# A helical minibinder against a bacterial anti-sigma factor antagonist

The target, a bacterial anti-sigma factor antagonist: MPMKINRRQQNGVTILDLSGTITVGEGDIELREAVNDEMENGTRNLLLNCASVTTIDSAGVGGLVSSYTTAQKRGGNLKLLNLSQRANNLLVITKLMSVFEIHDDEKEAVASF

The starting 90-residue binder: MNIIELLIKMLEELIEDVPNYNKDDLKDLLEFLGFLGDWVKEEEDYAAEEGDDDDDDDDEEEKEEFEEFKKLLKEAKEKNKAVLEEMEKQ

Folding the sequences together gives this model.
């Protein structure tokens, strides 16, 4: 299933609703491009909603790292919402759990910015 | 908050834990470490494209951290691969 990104805003936070797969050469590229486009357009508070991401591999986690780095270079904040158990396990084994701010409630996530 | 310094500390912890991971986790780790290598190359290419010739000495510390990161990344890949290969003999 190809990756699909839906953009919305809540209280000054841009939310990207991700659905489908974040895998090598497809979803990860689309994610990185979407994040870069938001930063180019002046977005500074970005929340990636992963509730509908069905498949993620280690390249997908790498795409999250790349996206985080892009946001940080532009003076923005990138946070994660509704990470799957698989994605959480990947962050644990890669020792990246402390890098990302991860929420499981959208209202709390939006308020954290 | 220096992302490279953070990644260095994470790789040091990862290297110590490699023998404790199961086979599937080691495969996931090896793929992730490969991505980090590609990402490092993209970052180096980006810096070169800017053509930035800074006379500022602060850049020397950042280059040293980046070289340490690359060294640890290579070490993590080699250790992960060695442990995974031993498991696959069984």
């Amino acid at each position: 299933m190809p990756m699909k990104i839906n953009r919305r805003q809540q209280n000054g936070v841009t939310i990207l609703d991700l659905s489908g797969t974040i895998t090598v050469g497809e979803g990860d590229i689309e994610l990185r491009e979407a994040v870069n486009d938001e930063m180019e357009n002046g977005t500074r508070n970005l929340l990636l909603n992963c509730a509908s991401v069905t498949t993620i591999d280690s390249a997908g986690v790498g795409g999250l790292v790349s996206s985080y780095t892009t946001a940080q270079k532009r003076g923005g904040n990138l946070k994660l919402l509704n990470l799957s158990q698989r994605a959480n396990n990947l962050l644990v084994i890669t020792k990246l759990m402390s890098v990302f701010e991860i929420h499981d409630d959208e209202k709390e996530a939006v308020a954290s910015f | 908050m220096n992302i490279i310094e953070l990644l260095i500390k994470m790789l040091e912890e990862l290297i110590e834990d490699v023998p404790n991971y199961n086979k599937d986790d080691l495969k996931d780790l090896l793929e992730f470490l490969g991505f980090l290598g590609d990402w490092v190359k993209e970052e180096e290419d980006y810096a070169a494209e800017e053509g930035d010739d800074d006379d500022d000495d602060d850049d020397e510390e950042e280059k040293e951290e980046f070289e340490e990161f690359k060294k640890l990344l290579k070490e993590a890949k080699e250790k992960n691969k060695a442990v995974l290969e031993e498991m696959e003999k069984q």

The site was largely helical, with nonpolar target residues such as Val61, Ile93 and Leu96 flanked by the basic Arg32, Lys73, Arg86 and Lys95. The binder met it with helices 1 and 2 and the loop between them. All structures and binding effects here came from a prediction model and are plausible estimates, not measurements. Each variant was compared with its parent, the best design up to that point.

## The faces of helices 1 and 2

Replacing Phe35 with Ile in helix 2 left predicted binding essentially unchanged. The ring had rested on target Gly62, whereas Ile touched target Ser58 and Ala59, apparently an even exchange. The parent was retained.

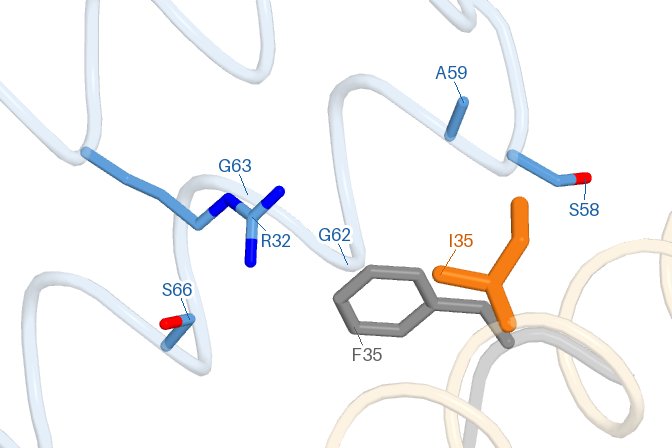
Phe35 to Ile near target Ser58, Ala59 and Gly62, with the old side chain gray, the new one orange and target residues blue. Each close-up shows one of several predicted models, with close polar atoms joined by dashes; the text counts only contacts that most of the models share.

Leu6 to Tyr with Glu31 to Tyr also made little predicted difference and was not kept. In helix 1, Tyr6 gained hydrogen bonds to target Ser98 and the Lys95 backbone, while in helix 2, Tyr31 removed a negative charge near target Asp57. These seemingly favorable contacts did not explain the result.

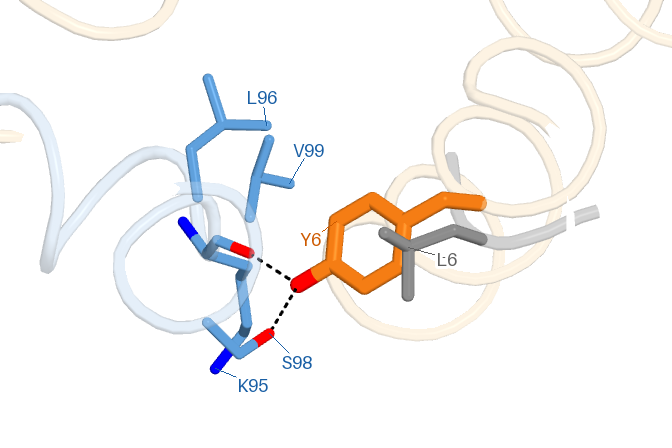
Leu6 to Tyr beside target Lys95, Leu96, Ser98 and Val99.

Tyr46 to Glu with Lys63 to Leu improved predicted binding, and this variant became the parent. Tyr46 in helix 2 had made no lasting contact, but Glu formed a salt bridge with target Lys73, alongside the binder's Glu43. Position 63 in helix 3 remained off the interface. The bridge was the likelier cause, although neither replacement was tested alone.

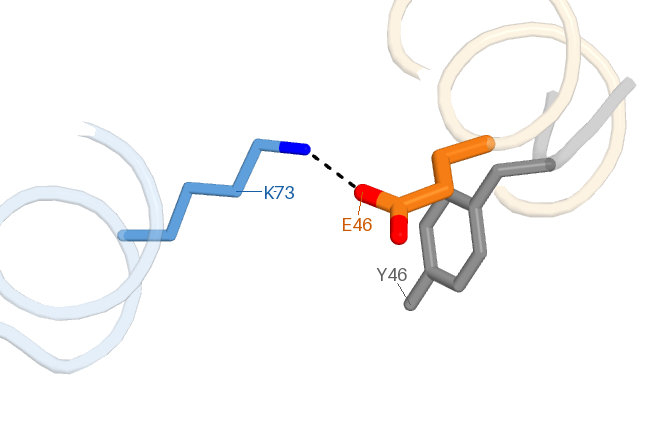
Tyr46 to Glu with target Lys73.

After Phe32 to Tyr, the binder was about as likely to bind, by the model. The ring still lay against target Val61, Thr94 and Leu96 but left Gly62 and Val65. The added hydroxyl brought no evident advantage on this mostly nonpolar patch, and Phe stayed.

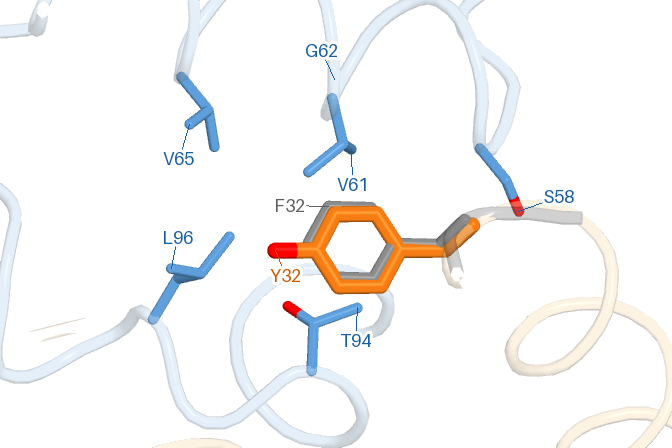
Phe32 to Tyr among target Val61, Gly62, Val65, Thr94 and Leu96.

Predicted binding was reduced by Met10 to Asp, Trp39 to Thr and Glu43 to Gln together. Asp10 in helix 1 kept contact with target Lys95 but lost Thr94 and Leu96. In helix 2, the small Thr could not replace the indole's cover of target Val65, Ser66 and Thr69, and neutral Gln gave up the bridge to target Lys73. Any of these losses could have mattered.

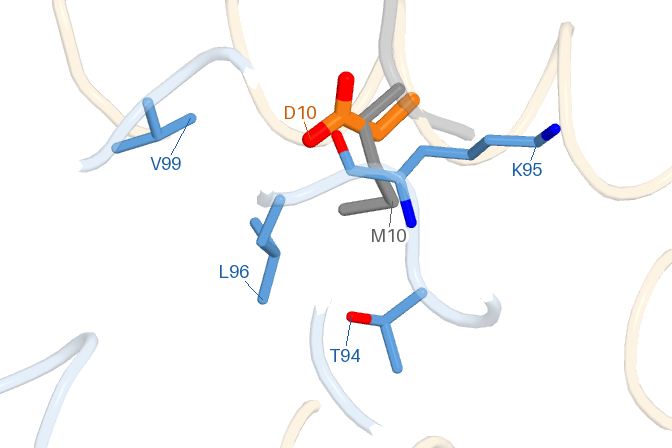
Met10 to Asp near target Thr94, Lys95 and Leu96.

## The charged positions of helix 2 and their neighbors

Asp28 to Asn, Glu43 to Val and Glu46 to Lys made the design far less likely to bind, by the model. Asp28 had paired with target Arg86, and both glutamates with target Lys73. All these salt bridges disappeared, and Lys46 put a positive charge where a negative one had complemented the target.

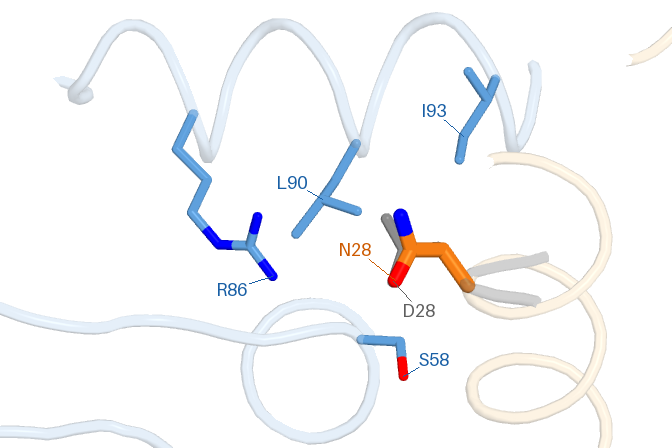
Asp28 to Asn near target Ser58, Arg86 and Leu90.

Combining Leu14 to Ile, Asp28 to Asn and Glu46 to Phe reduced predicted binding. Ile14 in helix 1 touched target Thr94 as Leu had, and Asn28 preserved a backbone hydrogen bond with target Ser58. The lost bridges to target Arg86 and Lys73 therefore seemed the likelier cause.

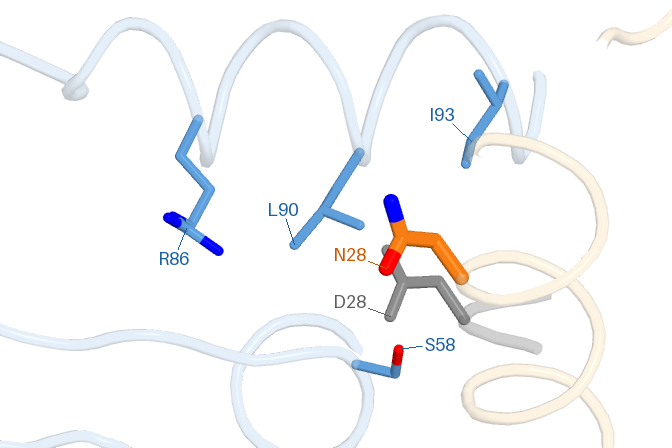
Asp28 to Asn with target Ser58, Arg86, Leu90 and Ile93.

Glu31 to Ala had no appreciable effect on predicted binding and was not adopted. It removed the like charge near target Asp57, along with most of the contact with target Ser58. As with Tyr31, relieving the apparent repulsion brought no net benefit.

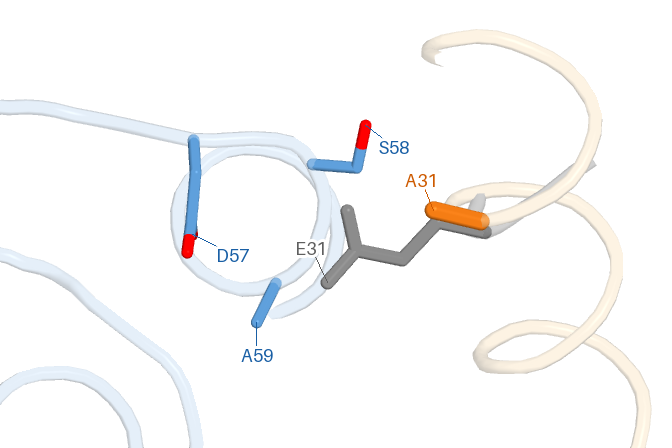
Glu31 to Ala beside target Asp57 and Ser58.

Glu42 to Trp alone reduced predicted binding. The indole lay against target Arg32 but could not replace the salt bridge. The binder's Trp39 also lost its hydrogen bond to target Thr69, and Glu46 its bridge to target Lys73, suggesting that the bulky ring disturbed its neighbors.

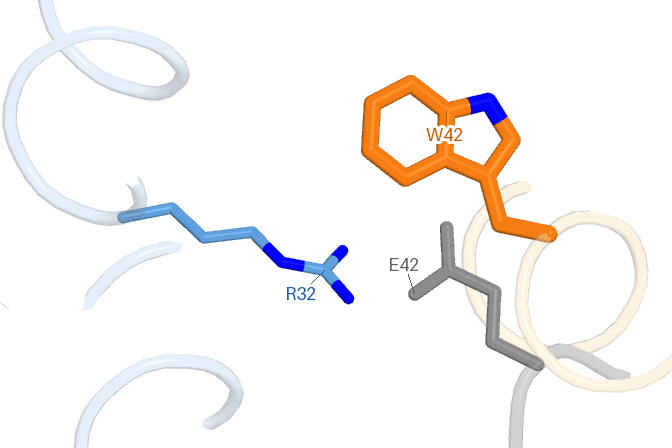
Glu42 to Trp with target Arg32.

With Glu31 to Gln and Trp39 to His, the design was less likely to bind, by the model. Gln31 still touched target Ser58, but the smaller His39 only grazed target Arg32 and Ser66, leaving Val65 and Thr69. Since position 31 had tolerated other replacements, losing Trp was probably responsible.

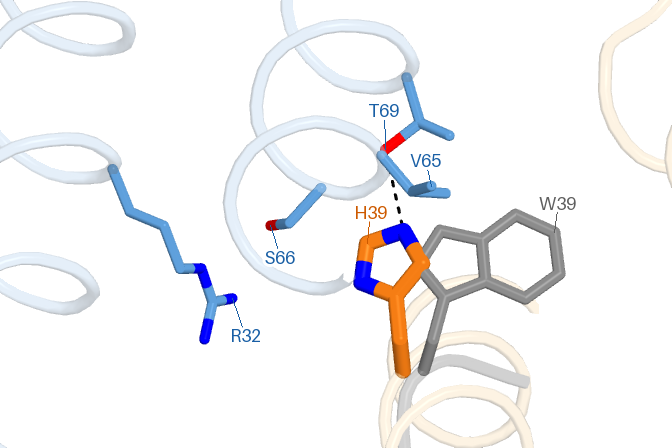
Trp39 to His near target Arg32, Val65, Ser66 and Thr69.

## Helix 1, the loop and the adjoining helix 2 surface

Leu7 to Arg, Tyr21 to Asp and Glu46 to Arg greatly reduced predicted binding. Tyr21 in the loop had lain against target Ile93 and hydrogen-bonded to its backbone, and the short Asp did neither. Arg46 lost the bridge to target Lys73, while position 7 in helix 1 touched the target only lightly before and after. The individual costs could not be separated.

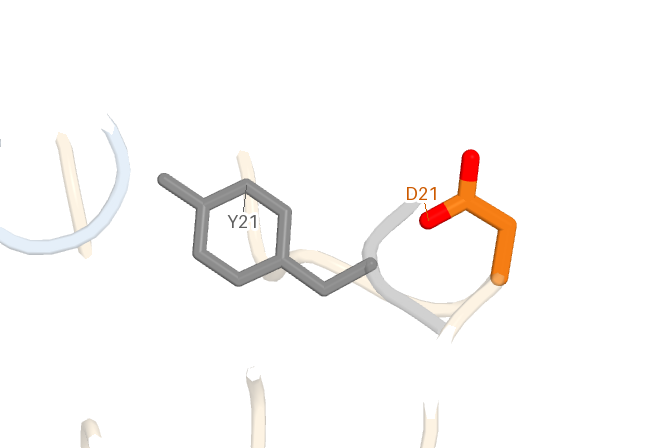
Tyr21 to Asp, with the old binder laid onto the new pose and no target residue close enough to be drawn.

Met10 to Ile improved predicted binding and gave the next parent. Ile kept target Lys95 and Leu96 while releasing Thr94, and the binder's Glu13 and Leu14 gained contact with that same lysine. The compact, branched side chain may have let helix 1 settle more closely around it.

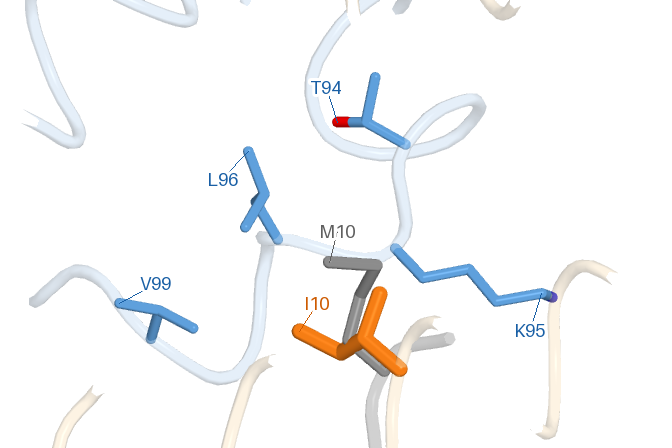
Met10 to Ile against target Thr94, Lys95 and Leu96.

Leu6 to Gln, Asp28 to Glu and Glu60 to Lys made the design more likely to bind, by the model, and all were carried forward. Gln6 rested on target Val99, which Leu had only brushed. The longer Glu28 left target Leu90 but kept the Arg86 bridge and added a hydrogen bond to Ser58. Position 60 in helix 3 stayed off the interface. No single replacement could be credited.

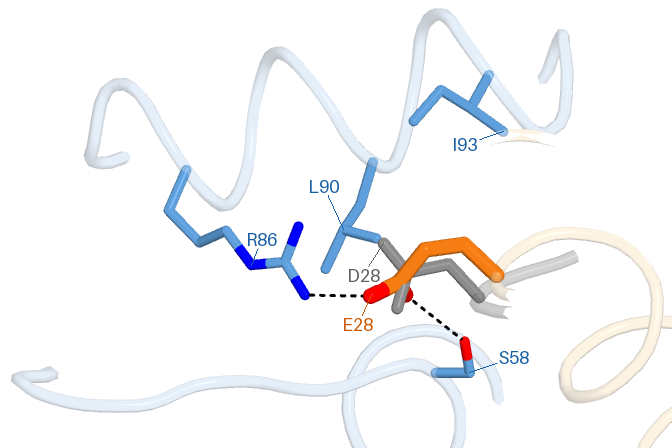
Asp28 to Glu with target Ser58, Arg86 and Leu90.

Predicted binding fell with Ile3 to Val, Asp25 to Tyr and Glu43 to Ser. In helix 1, Val3 retained target Tyr68 and Thr69 but lost a backbone hydrogen bond with Gln72. In helix 2, Tyr25 touched target Ile93 as Asp had, while Ser43 abandoned target Lys73. The binder's Tyr21 and Trp39 also lost contacts, so the cost may have been shared.

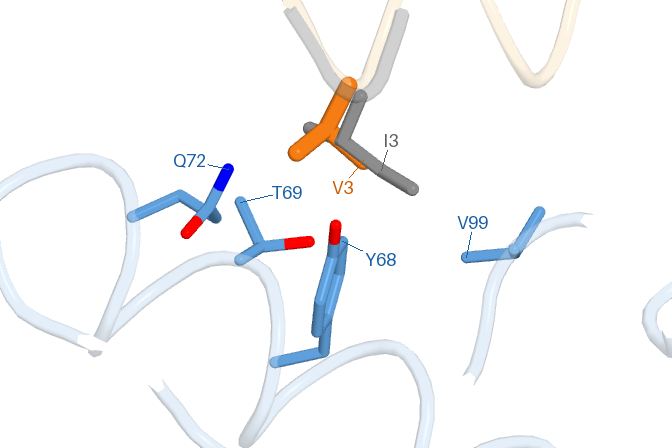
Ile3 to Val near target Tyr68, Thr69 and Gln72.

Glu13 to Met with Glu43 to Phe reduced predicted binding. Met13 still lay along target Lys95, but Phe43 found no stable partner, and the binder's Trp39 lost its hydrogen bond to target Thr69. Removing the charge opposite target Lys73 was again a plausible cause.

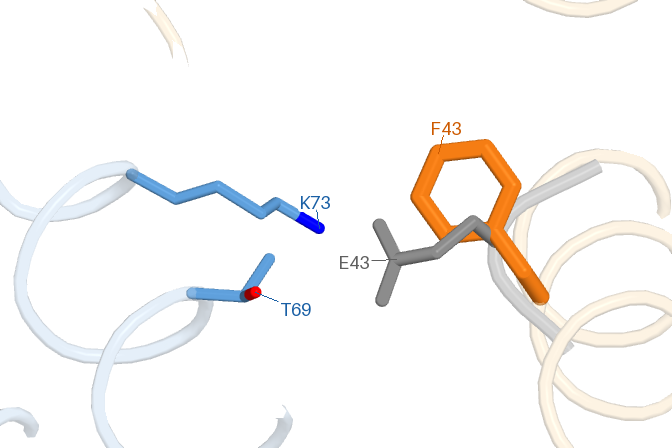
Glu43 to Phe near target Thr69 and Lys73.

For Glu13 to Ser alone, predicted binding was much the same, and the parent stood. Ser maintained contact with target Lys95 and hydrogen-bonded to it. The charge at position 13 seemed dispensable, perhaps because the binder's Asp17 already paired with that lysine.

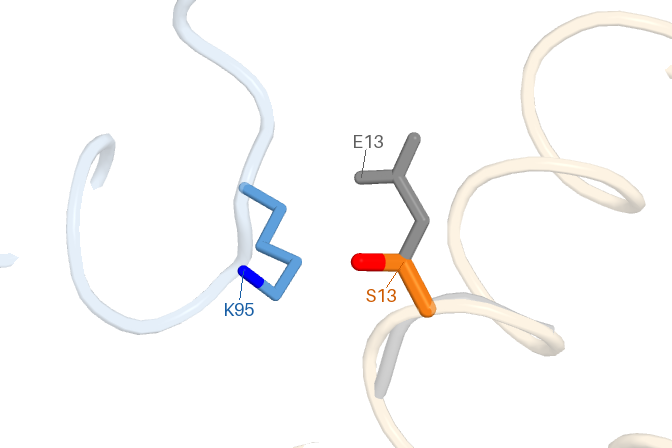
Glu13 to Ser beside target Lys95.

Glu13 to Gln, Trp39 to Leu and Glu46 to Trp left the design less likely to bind, by the model. Leu39 covered target Val65 and Ser66 but lost Thr69, having neither the indole's reach nor its hydrogen-bond donor. Trp46 merely grazed target Lys73, as Gln13 did target Lys95. Given the tolerance for Ser13, the helix 2 replacements were the likelier causes.

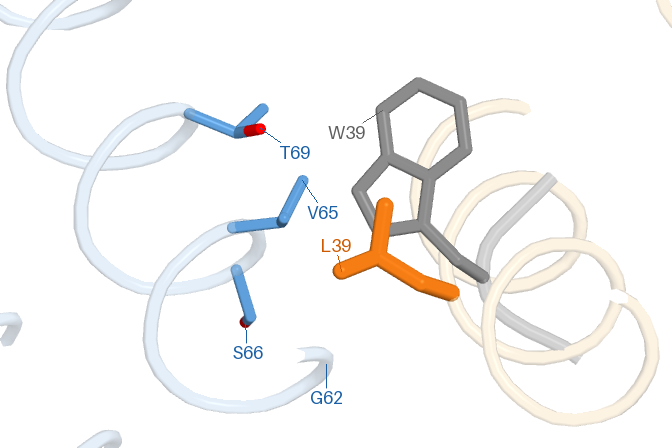
Trp39 to Leu near target Val65, Ser66 and Thr69.

## The complete interface

The best design carried Leu6 to Gln, Met10 to Ile, Asp28 to Glu, Tyr46 to Glu, Glu60 to Lys and Lys63 to Leu. Its interface was confidently modelled, and its predicted binding was much improved over the start.

Its sequence: MNIIEQLIKILEELIEDVPNYNKDDLKELLEFLGFLGDWVKEEEDEAAEEGDDDDDDDDKEELEEFEEFKKLLKEAKEKNKAVLEEMEKQ

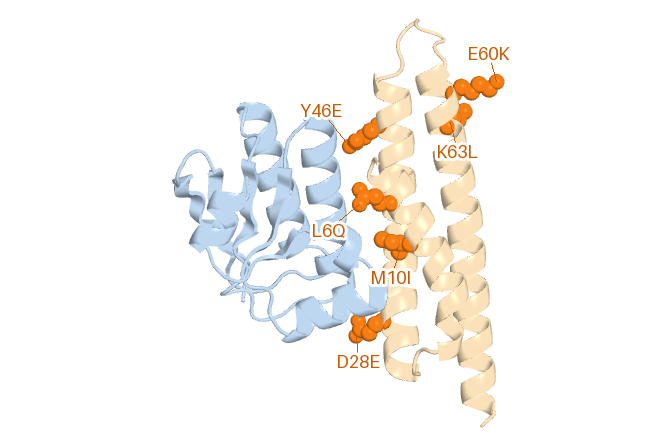
The final complex, with the target pale blue, the binder pale orange and side chains that differ from the start as orange spheres.

The predictions favored a nonpolar center bordered by acidic residues. The center comprised Ile10 against target Lys95 and Leu96, an aromatic ring at position 32 over target Val61 and Leu96, and Trp39 across target Val65, Ser66 and Thr69. Ile3 on target Tyr68 and Tyr21 on target Ile93 extended the interface, although neither was tested alone.

Around this center, the model favored acids at binder position 28 for target Arg86, 42 for target Arg32, and 43 and 46 for target Lys73. Asp17 paired with target Lys95 but was never varied. Positions 13, 31 and 35 tolerated some substitution. The replacements to avoid were those that shrank Trp39 or removed the helix 2 salt bridges. Every such variant had reduced predicted binding, though only the one at position 42 isolated a single replacement.